# Editing an antibody Fv against a cupin domain

An asparagine in a loop rich in glycine and proline was the landmark of this site, on a Cupin type-2 domain-containing protein from leotiomyceta. All structures and binding effects here came from prediction, with nothing measured at the bench.

Target: MTSITEEQRYEPPMTQRRKLTLSSNRPRESVKLLYDHEITNAPGMSIVGLEVHYGPNGWTPPHTHSGATVVATVTRGRLLSGMNGNPPKVYGIGESFREFPGCHHTVSDNASDTEDCTFVAVIIIETEVLKKGYQILTVLDAGWE

Starting Fv: VH: QVQLVQSGAEVKKPGSSVKVSCKASGYTFTSYSIHWVRQAPGQGLEWIGYIDPYDGDTEYNQKFKDKATITADESTNTAYMELSSLRSEDTAVYYCARLNRSFDYWGQGTLVTVSS VL: DIQMTQSPSTLSASVGDRVTITCSASSSVYYIHWYQQKPGKAPKLLIYTTSNLQSGVPARFSGSGSGTEFTLTISSLQPDDFATYYCHQNLGTSVTFGQGTKVEVK

This is the structural model for those sequences.
């Protein structure tokens, strides 16, 4: 498994191909690692910052975060986001949402087909889980790549 | 294999209540909300509300806020919907469904008949 | 609350016909989903997120549209396709279905 440096964009790893693969013409996310720290006053836990960018009509397929807590804040544009199959909501600049451990991020879509959208995800996860590599921070549902 | 299995048909008198169950299997119950949808005879689909089994959060269609109460039991992977103060117009088939961007799996439906 | 209006309410067609069903929203929505329902059965997902074909659904089904106007198309109607079709959208506390379109034998 290839390690990810701070200078490299996070790209979701391609899963082993099965007989059927889901696809979409919509642009995928661009991810930048902002930081990765062990949390001094929460031993065994790490905090990871990701900047997620969508071009117009961009999206991430349904996914989970390997038991992490996630707090996301929109920094540009408008994001359509929904958890666990709950009806999604639109978040504008400065608005935030959270994902509890085990949440299924079922909708993560740029709300615009003409403007960019960016959000920062603050991810709190067990350090031992994080050691498996950054690909565990976004685990796509079966069939997506 | 994802499956939603609902309790059997009910015949009720006006003014009474009914509790319909929806037992889920084949997936992680707390990772998907369970929605309830009704269909009156010869009519279309009407959303009632949902529960997120992870934290018990619920939302209801305004029409049903004083009619329906949705709950879930993680230990049995079962969602429930209770309908109170039944009237004849509450006669319908009631479905539970799992949402993953869309309703990808549905229960078989439970007919609730309200008659004198 | 966002109202979804389907057109037509009933459609008579023959095997082999191209069938188009429309779904109009009272205000802009992001995505709609399409379901097929046969008498006595639960609805079955056909198309999700406007244009994505659900696994196991024949390629003759397709969806398109944006904003307030969406379509479901069956390119060559088959005997198994005589059924009622519903569109659906969800956003916040607004989860709504169209009233349905019955496709029946001509």
């Amino acid at each position: 498994m290839t390690s990810i440096t701070e200078e490299q964009r996070y790209e979701p790893p391609m899963t082993q191909r099965r007989k059927l693969t889901l696809s979409s013409n919509r642009p995928r996310e661009s991810v930048k690692l902002l930081y990765d720290h062990e949390i001094t006053n929460a031993p065994g836990m790490s905090i990871v910052g990701l900047e997620v960018h969508y071009g117009p009509n961009g999206w991430t397929p349904p996914h989970t975060h390997s038991g992490a807590t996630v707090v996301a804040t929109v920094t540009r544009g408008r994001l359509l986001s929904g958890m666990n199959g709950n009806p999604p909501k639109v978040y504008g600049i400065g608005e935030s949402f959270r994902e509890f451990p085990g949440c299924h991020h079922t909708v993560s879509d740029n709300a615009s087909d003409t403007e960019d959208c960016t959000f920062v995800a603050v991810i709190i996860i067990e350090t031992e889980v994080l050691k498996k590599g950054y690909q565990i921070l976004t685990v796509l549902d079966a069939g997506w790549e | 294999q994802v499956q939603l299995v609902q309790s059997g048909a009910e015949v009720k008198k006006p003014g009474s209540s009914v509790k319909v169950s929806c037992k889920a299997s084949g997936y992680t119950f707390t990772s998907y909300s369970i929605h309830w949808v009704r269909q009156a005879p010869g009519q279309g689909l009407e959303w009632i509300g949902y529960i997120d089994p992870y934290d018990g959060d619920t939302e209801y269609n305004q029409k049903f806020k004083d009619k329906a109460t949705i709950t879930a039991d993680e230990s049995t992977n079962t969602a429930y919907m209770e309908l109170s103060s039944l009237r004849s117009e509450d006669t319908a088939v009631y479905y539970c469904a799992r949402l993953n961007r869309s309703f990808d799996y549905w229960g078989q439906g439970t007919l609730v008949t309200v008659s004198s | 609350d966002i109202q979804m209006t389907q057109s037509p309410s009933t459609l008579s067609a023959s095997v082999g016909d191209r069938v188009t069903i429309t779904c109009s929203a009272s205000s802009s929505v992001y995505y709609i989903h399409w379901y097929q329902q046969k008498p006595g059965k639960a609805p079955k997902l056909l198309i999700y997120t406007t244009s994505n074909l659900q696994s196991g659904v024949p390629a003759r089904f397709s969806g398109s549209g944006s904003g307030t106007e969406f379509t479901l198309t069956i390119s060559s109607l088959q005997p198994d396709d005589f059924a009622t079709y519903y569109c659906h959208q969800n956003l916040g506390t607004s989860v709504t279905f169209g009233q349905g379109t019955k496709v029946e034998v001509k």

HC and LC denote the antibody's heavy and light chains, each numbered sequentially. The parent is the best design at the time of each edit.

## 1. HC Y54V

HC Y54, in CDR-H2, lay against target F100 and P101 and hydrogen-bonded to the P101 backbone. Variant Y54V behaved in the prediction as a binder about equivalent to the parent, which was retained. Valine only grazed target N84 and F100, and HC R101 lost contact with target P62. The tyrosine's contacts apparently added little.

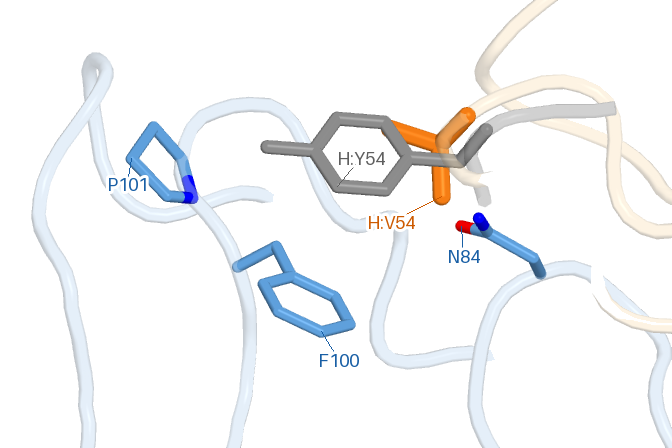
HC Y54V near target N84, F100 and P101, with the old side chain gray, the new one orange and target residues blue. Each close-up shows one of several predicted models, with close polar atoms joined by dashes; the description keeps to bonds found in a majority of the models.

## 2. HC S33N

HC S33, in CDR-H1, paired backbone to backbone with target N84 and also hydrogen-bonded to the main chain of N84 and G85. S33N, when placed in the parent, shifted predicted binding very unfavorably and was dropped. The model found no reliable placement. Asparagine is polar too, but probably too long for such a close approach.

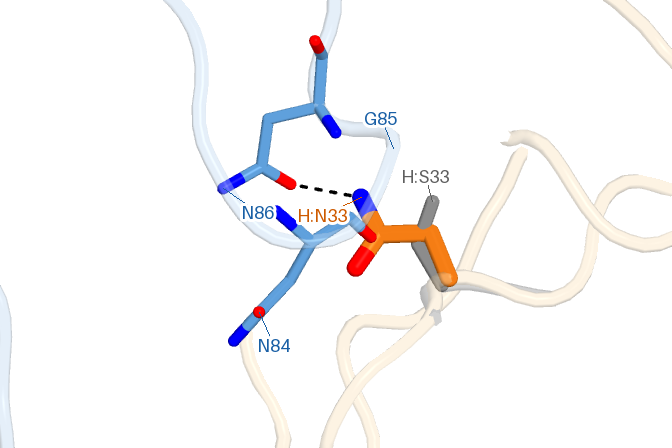
HC S33N beside target N84, G85 and N86.

## 3. HC S33R

The same serine, bonded to the target N84 and G85 backbone, became arginine. Carrying S33R, the binder was severely impaired in predicted binding relative to the parent. The discarded design had no trustworthy docking geometry, and a long, charged side chain plausibly had nowhere to go.

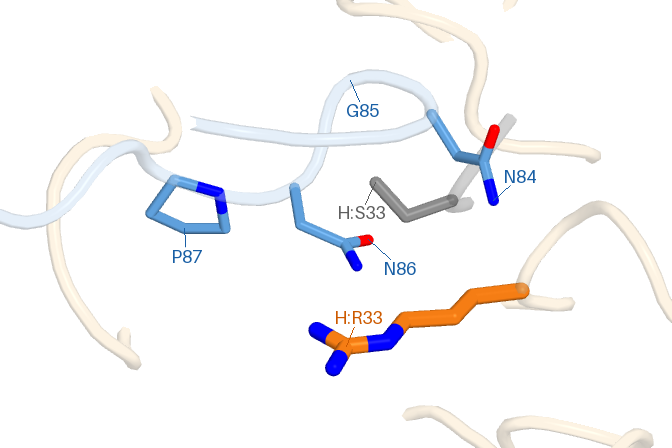
HC S33R with target N84, G85, N86 and P87.

## 4. HC L99W

HC L99, in CDR-H3, rested on target G85. The binder bearing L99W was predicted to stick far worse than the parent and was set aside. Its position on the target was uncertain. Glycine lets a partner come right up to the backbone, and an indole may have blocked that approach.

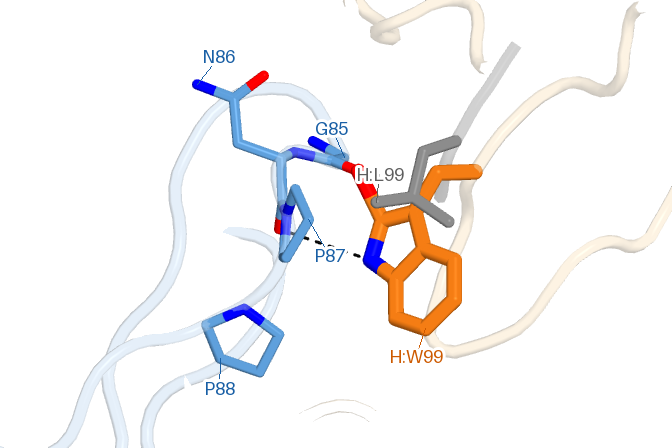
HC L99W alongside target G85, N86, P87 and P88.

## 5. HC Y32V

HC Y32, in CDR-H1, leaned against target H104. Variant Y32V was modelled as a badly compromised binder, so tyrosine stayed. No dependable complex emerged. A short, branched side chain presumably could not replace the broad ring against the histidine.

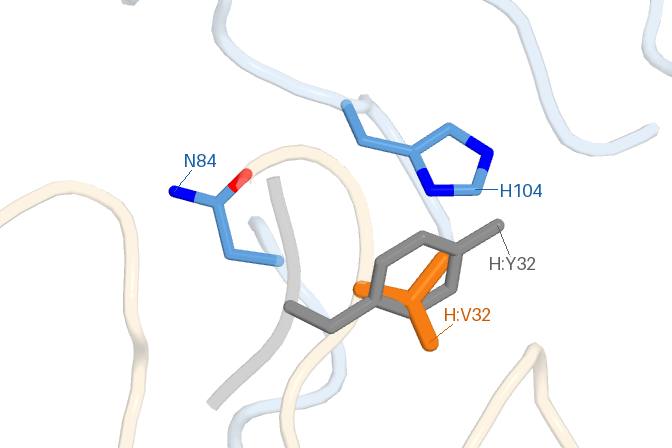
HC Y32V near target N84 and H104.

## 6. LC N52E

LC N52, in CDR-L2, only brushed target S23. N52E shifted predicted binding favorably, and this design became the parent. Glutamate lay against target S24 and hydrogen-bonded to it, probably helped by its extra reach. Nearby target R26 may also have suited a negative charge, although no salt bridge appeared.

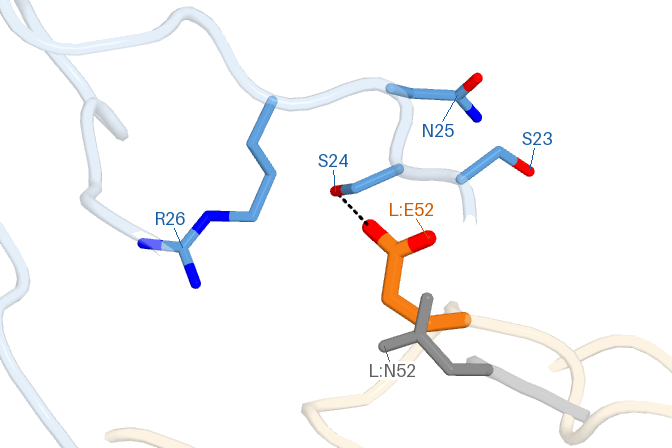
LC N52E beside target S23, S24, N25 and R26.

## 7. HC N100L

HC N100, in CDR-H3, made glancing contact with target P62, G85, H104, T106 and D141. Carrying N100L, the binder improved on the parent in predicted binding, and the edit was carried forward. Leucine settled against target P62 and T106. The proline ring and threonine methyl likely suited a hydrocarbon better than an amide with no firm hydrogen bond to the target.

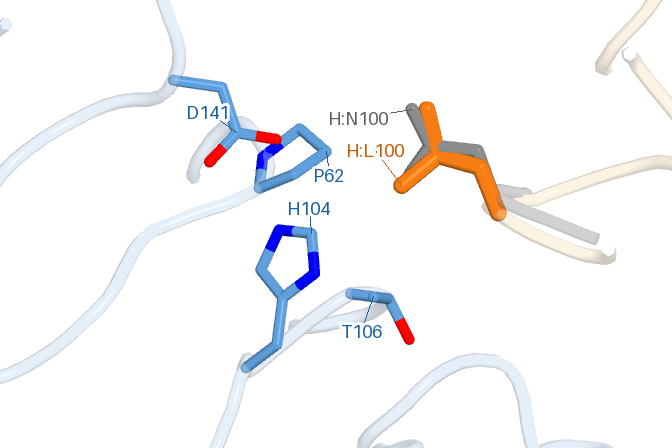
HC N100L among target P62, H104, T106 and D141.

## 8. HC L99G + LC Y30I + LC N90S

HC L99 sat on target G85, LC Y30 in CDR-L1 covered target L80, V90 and A111, and LC N90 in CDR-L3 skimmed target P87 and P88. The binder bearing all three edits was predicted to stick better than the parent and replaced it.

HC G99 only grazed target N84 and G85, LC I30 kept target L80 and A111, and LC S90 nestled against target P87. LC T49 gained contact with target R26, while LC Y31 lost its hold on target R26 and D109. Smaller side chains may have eased the fit, but this design alone could not assign the credit.

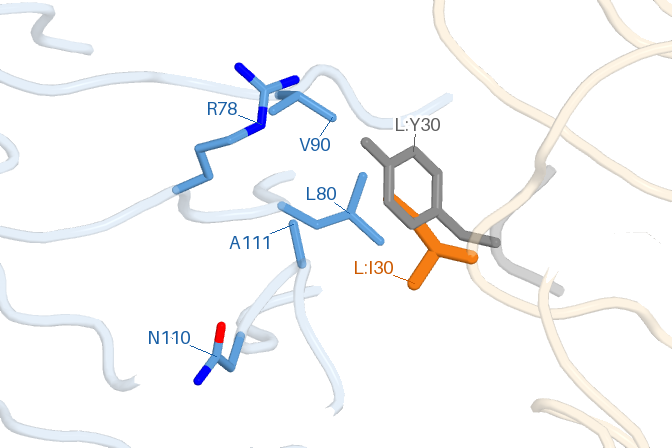
LC Y30I with target R78, L80, V90, N110 and A111.

## 9. LC Y31V

LC Y31, in CDR-L1, still rested against target L80. Variant Y31V behaved computationally as a much poorer binder than the parent and was rejected. Valine made no lasting target contact, and the contacts of LC T49 with target R26 and LC S90 with target P87 disappeared. The ring seemed to help seat the surrounding light-chain loops.

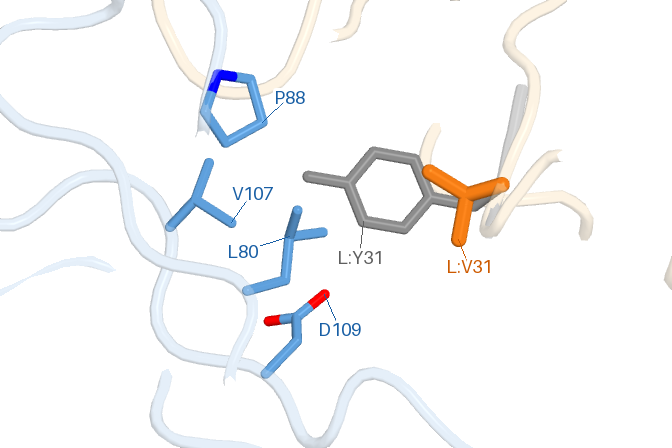
LC Y31V near target L80, P88, V107 and D109.

## 10. LC S90N

This edit returned LC S90, which touched target P87, to asparagine. Placed in the parent, S90N shifted predicted binding unfavorably, so serine stayed.

Asparagine still touched target P87. LC Y31 regained its hydrogen bond to target D109 and HC S33 met target N86, while HC R101 lost target P62. These mixed changes did not clearly explain the decline, but the reversal showed that serine contributed in this background.

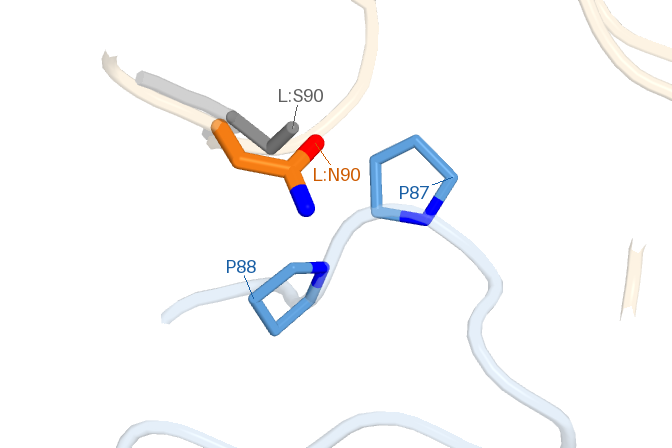
LC S90N beside target P87 and P88.

## 11. HC Y32R

HC Y32, lying against target H104, became arginine. Carrying Y32R, the binder was greatly impaired in predicted binding, and the parent stood. Arginine both touched and hydrogen-bonded to target H104, but the backbone bond from HC S31 to that histidine vanished. Together with the valine result, this suggested that the position needed the ring's shape, with reach alone being insufficient.

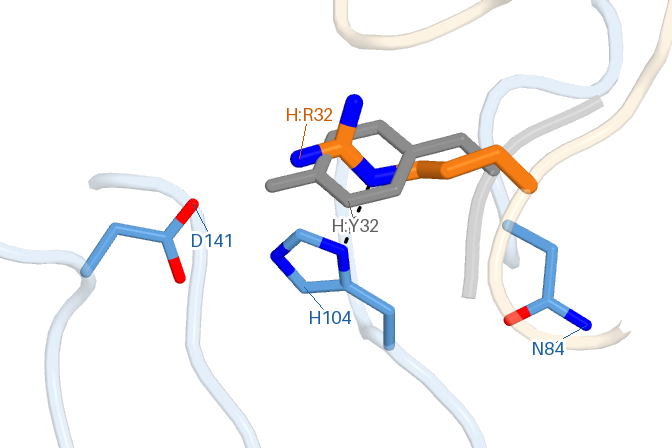
HC Y32R with target N84, H104 and D141.

## 12. HC Y54G

HC Y54 now touched target F100 and hydrogen-bonded to the target P101 backbone. The binder bearing Y54G was expected to stick about as well as the parent, which remained in place. Glycine made only faint contact with target N84, so even the whole side chain seemed dispensable.

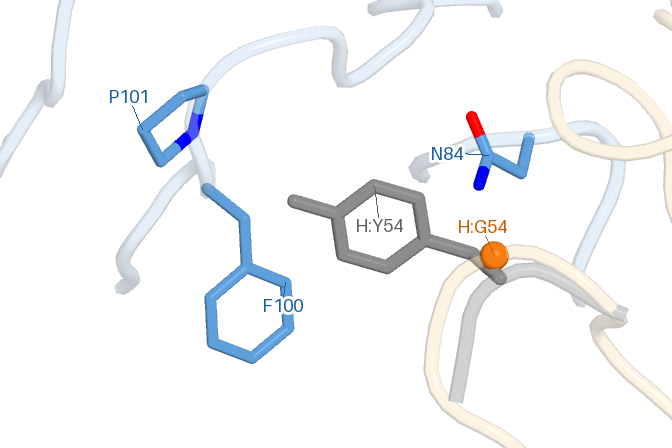
HC Y54G near target N84, F100 and P101.

## 13. HC S31Y + LC E52T + LC V95Y

HC S31 in CDR-H1 made a backbone hydrogen bond to target H104, LC E52 bonded to target S24, and LC V95 in CDR-L3 lay against target P87. The triple variant was modelled as a severely compromised binder and was not kept. It could not be placed with confidence. The new rings may have crowded the interface, and threonine may have fallen short of target S24, but no edit could be singled out.

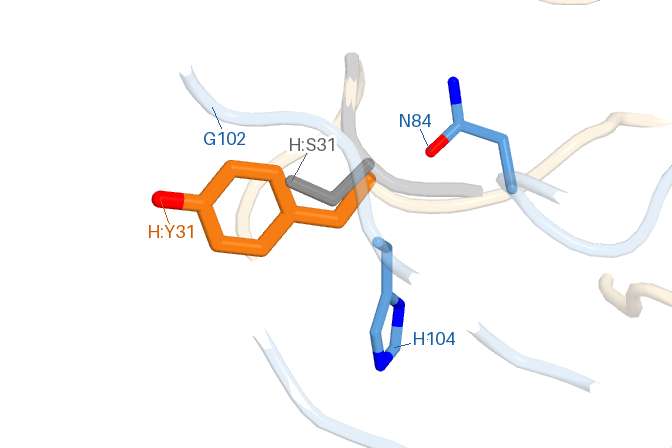
HC S31Y near target N84, G102 and H104, with the variant laid onto the earlier design's pose.

## 14. HC Y54A

HC Y54, in contact with target F100 and P101, was cut back to alanine. Y54A left predicted binding about where it was, and the parent was unchanged. Alanine just brushed target N84. Valine, glycine and alanine all pointed to a tolerant position.

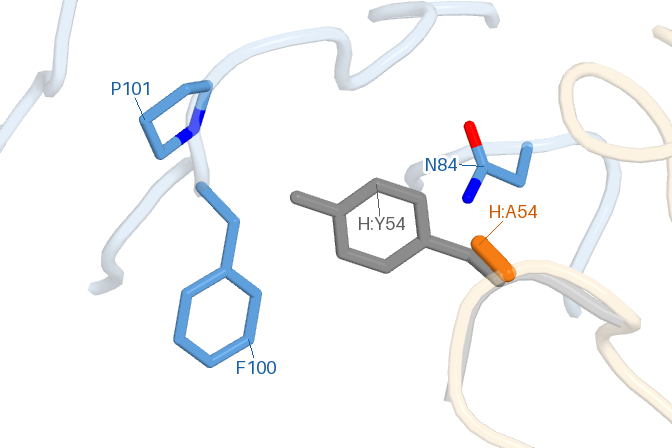
HC Y54A beside target N84, F100 and P101.

## 15. HC S33V

HC S33, hydrogen-bonded to the target N84 and G85 backbone, became valine. Carrying S33V, the binder fell far below the parent in predicted binding and was discarded. The pose moved and valine had no stable contact. HC D52 lost target N86, and LC T49 lost target R26. All three replacements suggested a need for serine's small size and hydroxyl together.

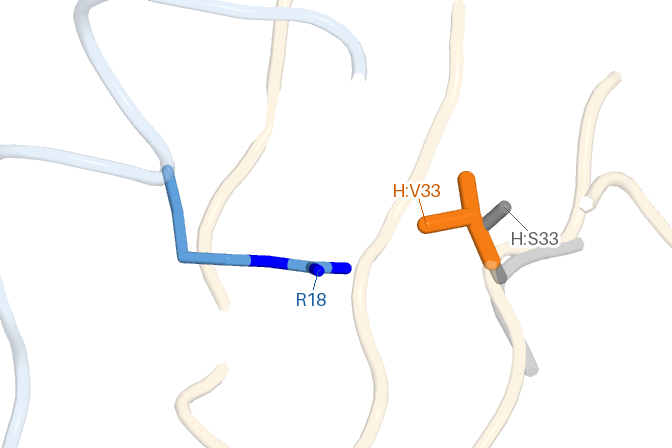
HC S33V with target R18, the old binder laid onto the new pose.

## What the predictions favor

The best overall was design 8, carrying HC L99G + N100L and LC Y30I + N52E + N90S. It had a confidently modelled interface and was predicted to bind far better than the start.

Final Fv: VH: QVQLVQSGAEVKKPGSSVKVSCKASGYTFTSYSIHWVRQAPGQGLEWIGYIDPYDGDTEYNQKFKDKATITADESTNTAYMELSSLRSEDTAVYYCARGLRSFDYWGQGTLVTVSS VL: DIQMTQSPSTLSASVGDRVTITCSASSSVIYIHWYQQKPGKAPKLLIYTTSELQSGVPARFSGSGSGTEFTLTISSLQPDDFATYYCHQSLGTSVTFGQGTKVEVK

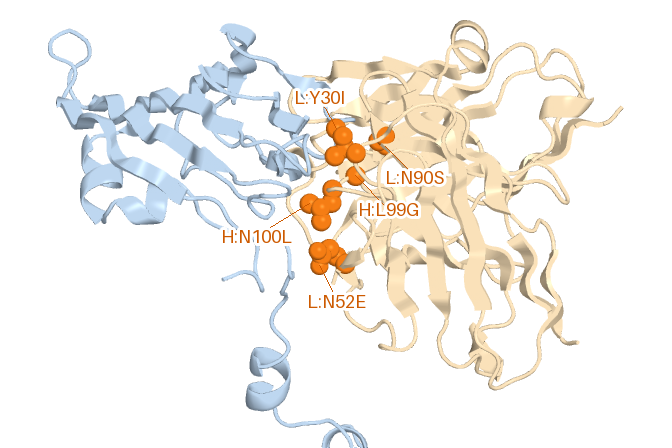
The whole final complex, with the target pale blue, the binder pale orange and side chains that differ from the start as orange spheres.

The modelled interface centered on the target loop from N84 to P88. HC S33, HC H35 and LC G92 bonded to its backbone, HC D52 bonded to its asparagines, and HC Y50 and LC V95 lay against target P87. Here the predictions favored serine at HC 33 and LC 90, and accepted glycine at HC 99.

Around that loop, they favored tyrosine at HC 32 against target H104 and at LC 31 against target L80, leucine at HC 100 against target P62 and T106, and glutamate at LC 52 reaching target S24. HC R101 lay on target W59 and formed a salt bridge with target D109, though it was never edited. HC 54 tolerated every smaller residue tried.

The predictions argued against enlarging HC 33, putting tryptophan at HC 99, or removing the rings at HC 32 and LC 31, even when the replacement offered a new hydrogen bond.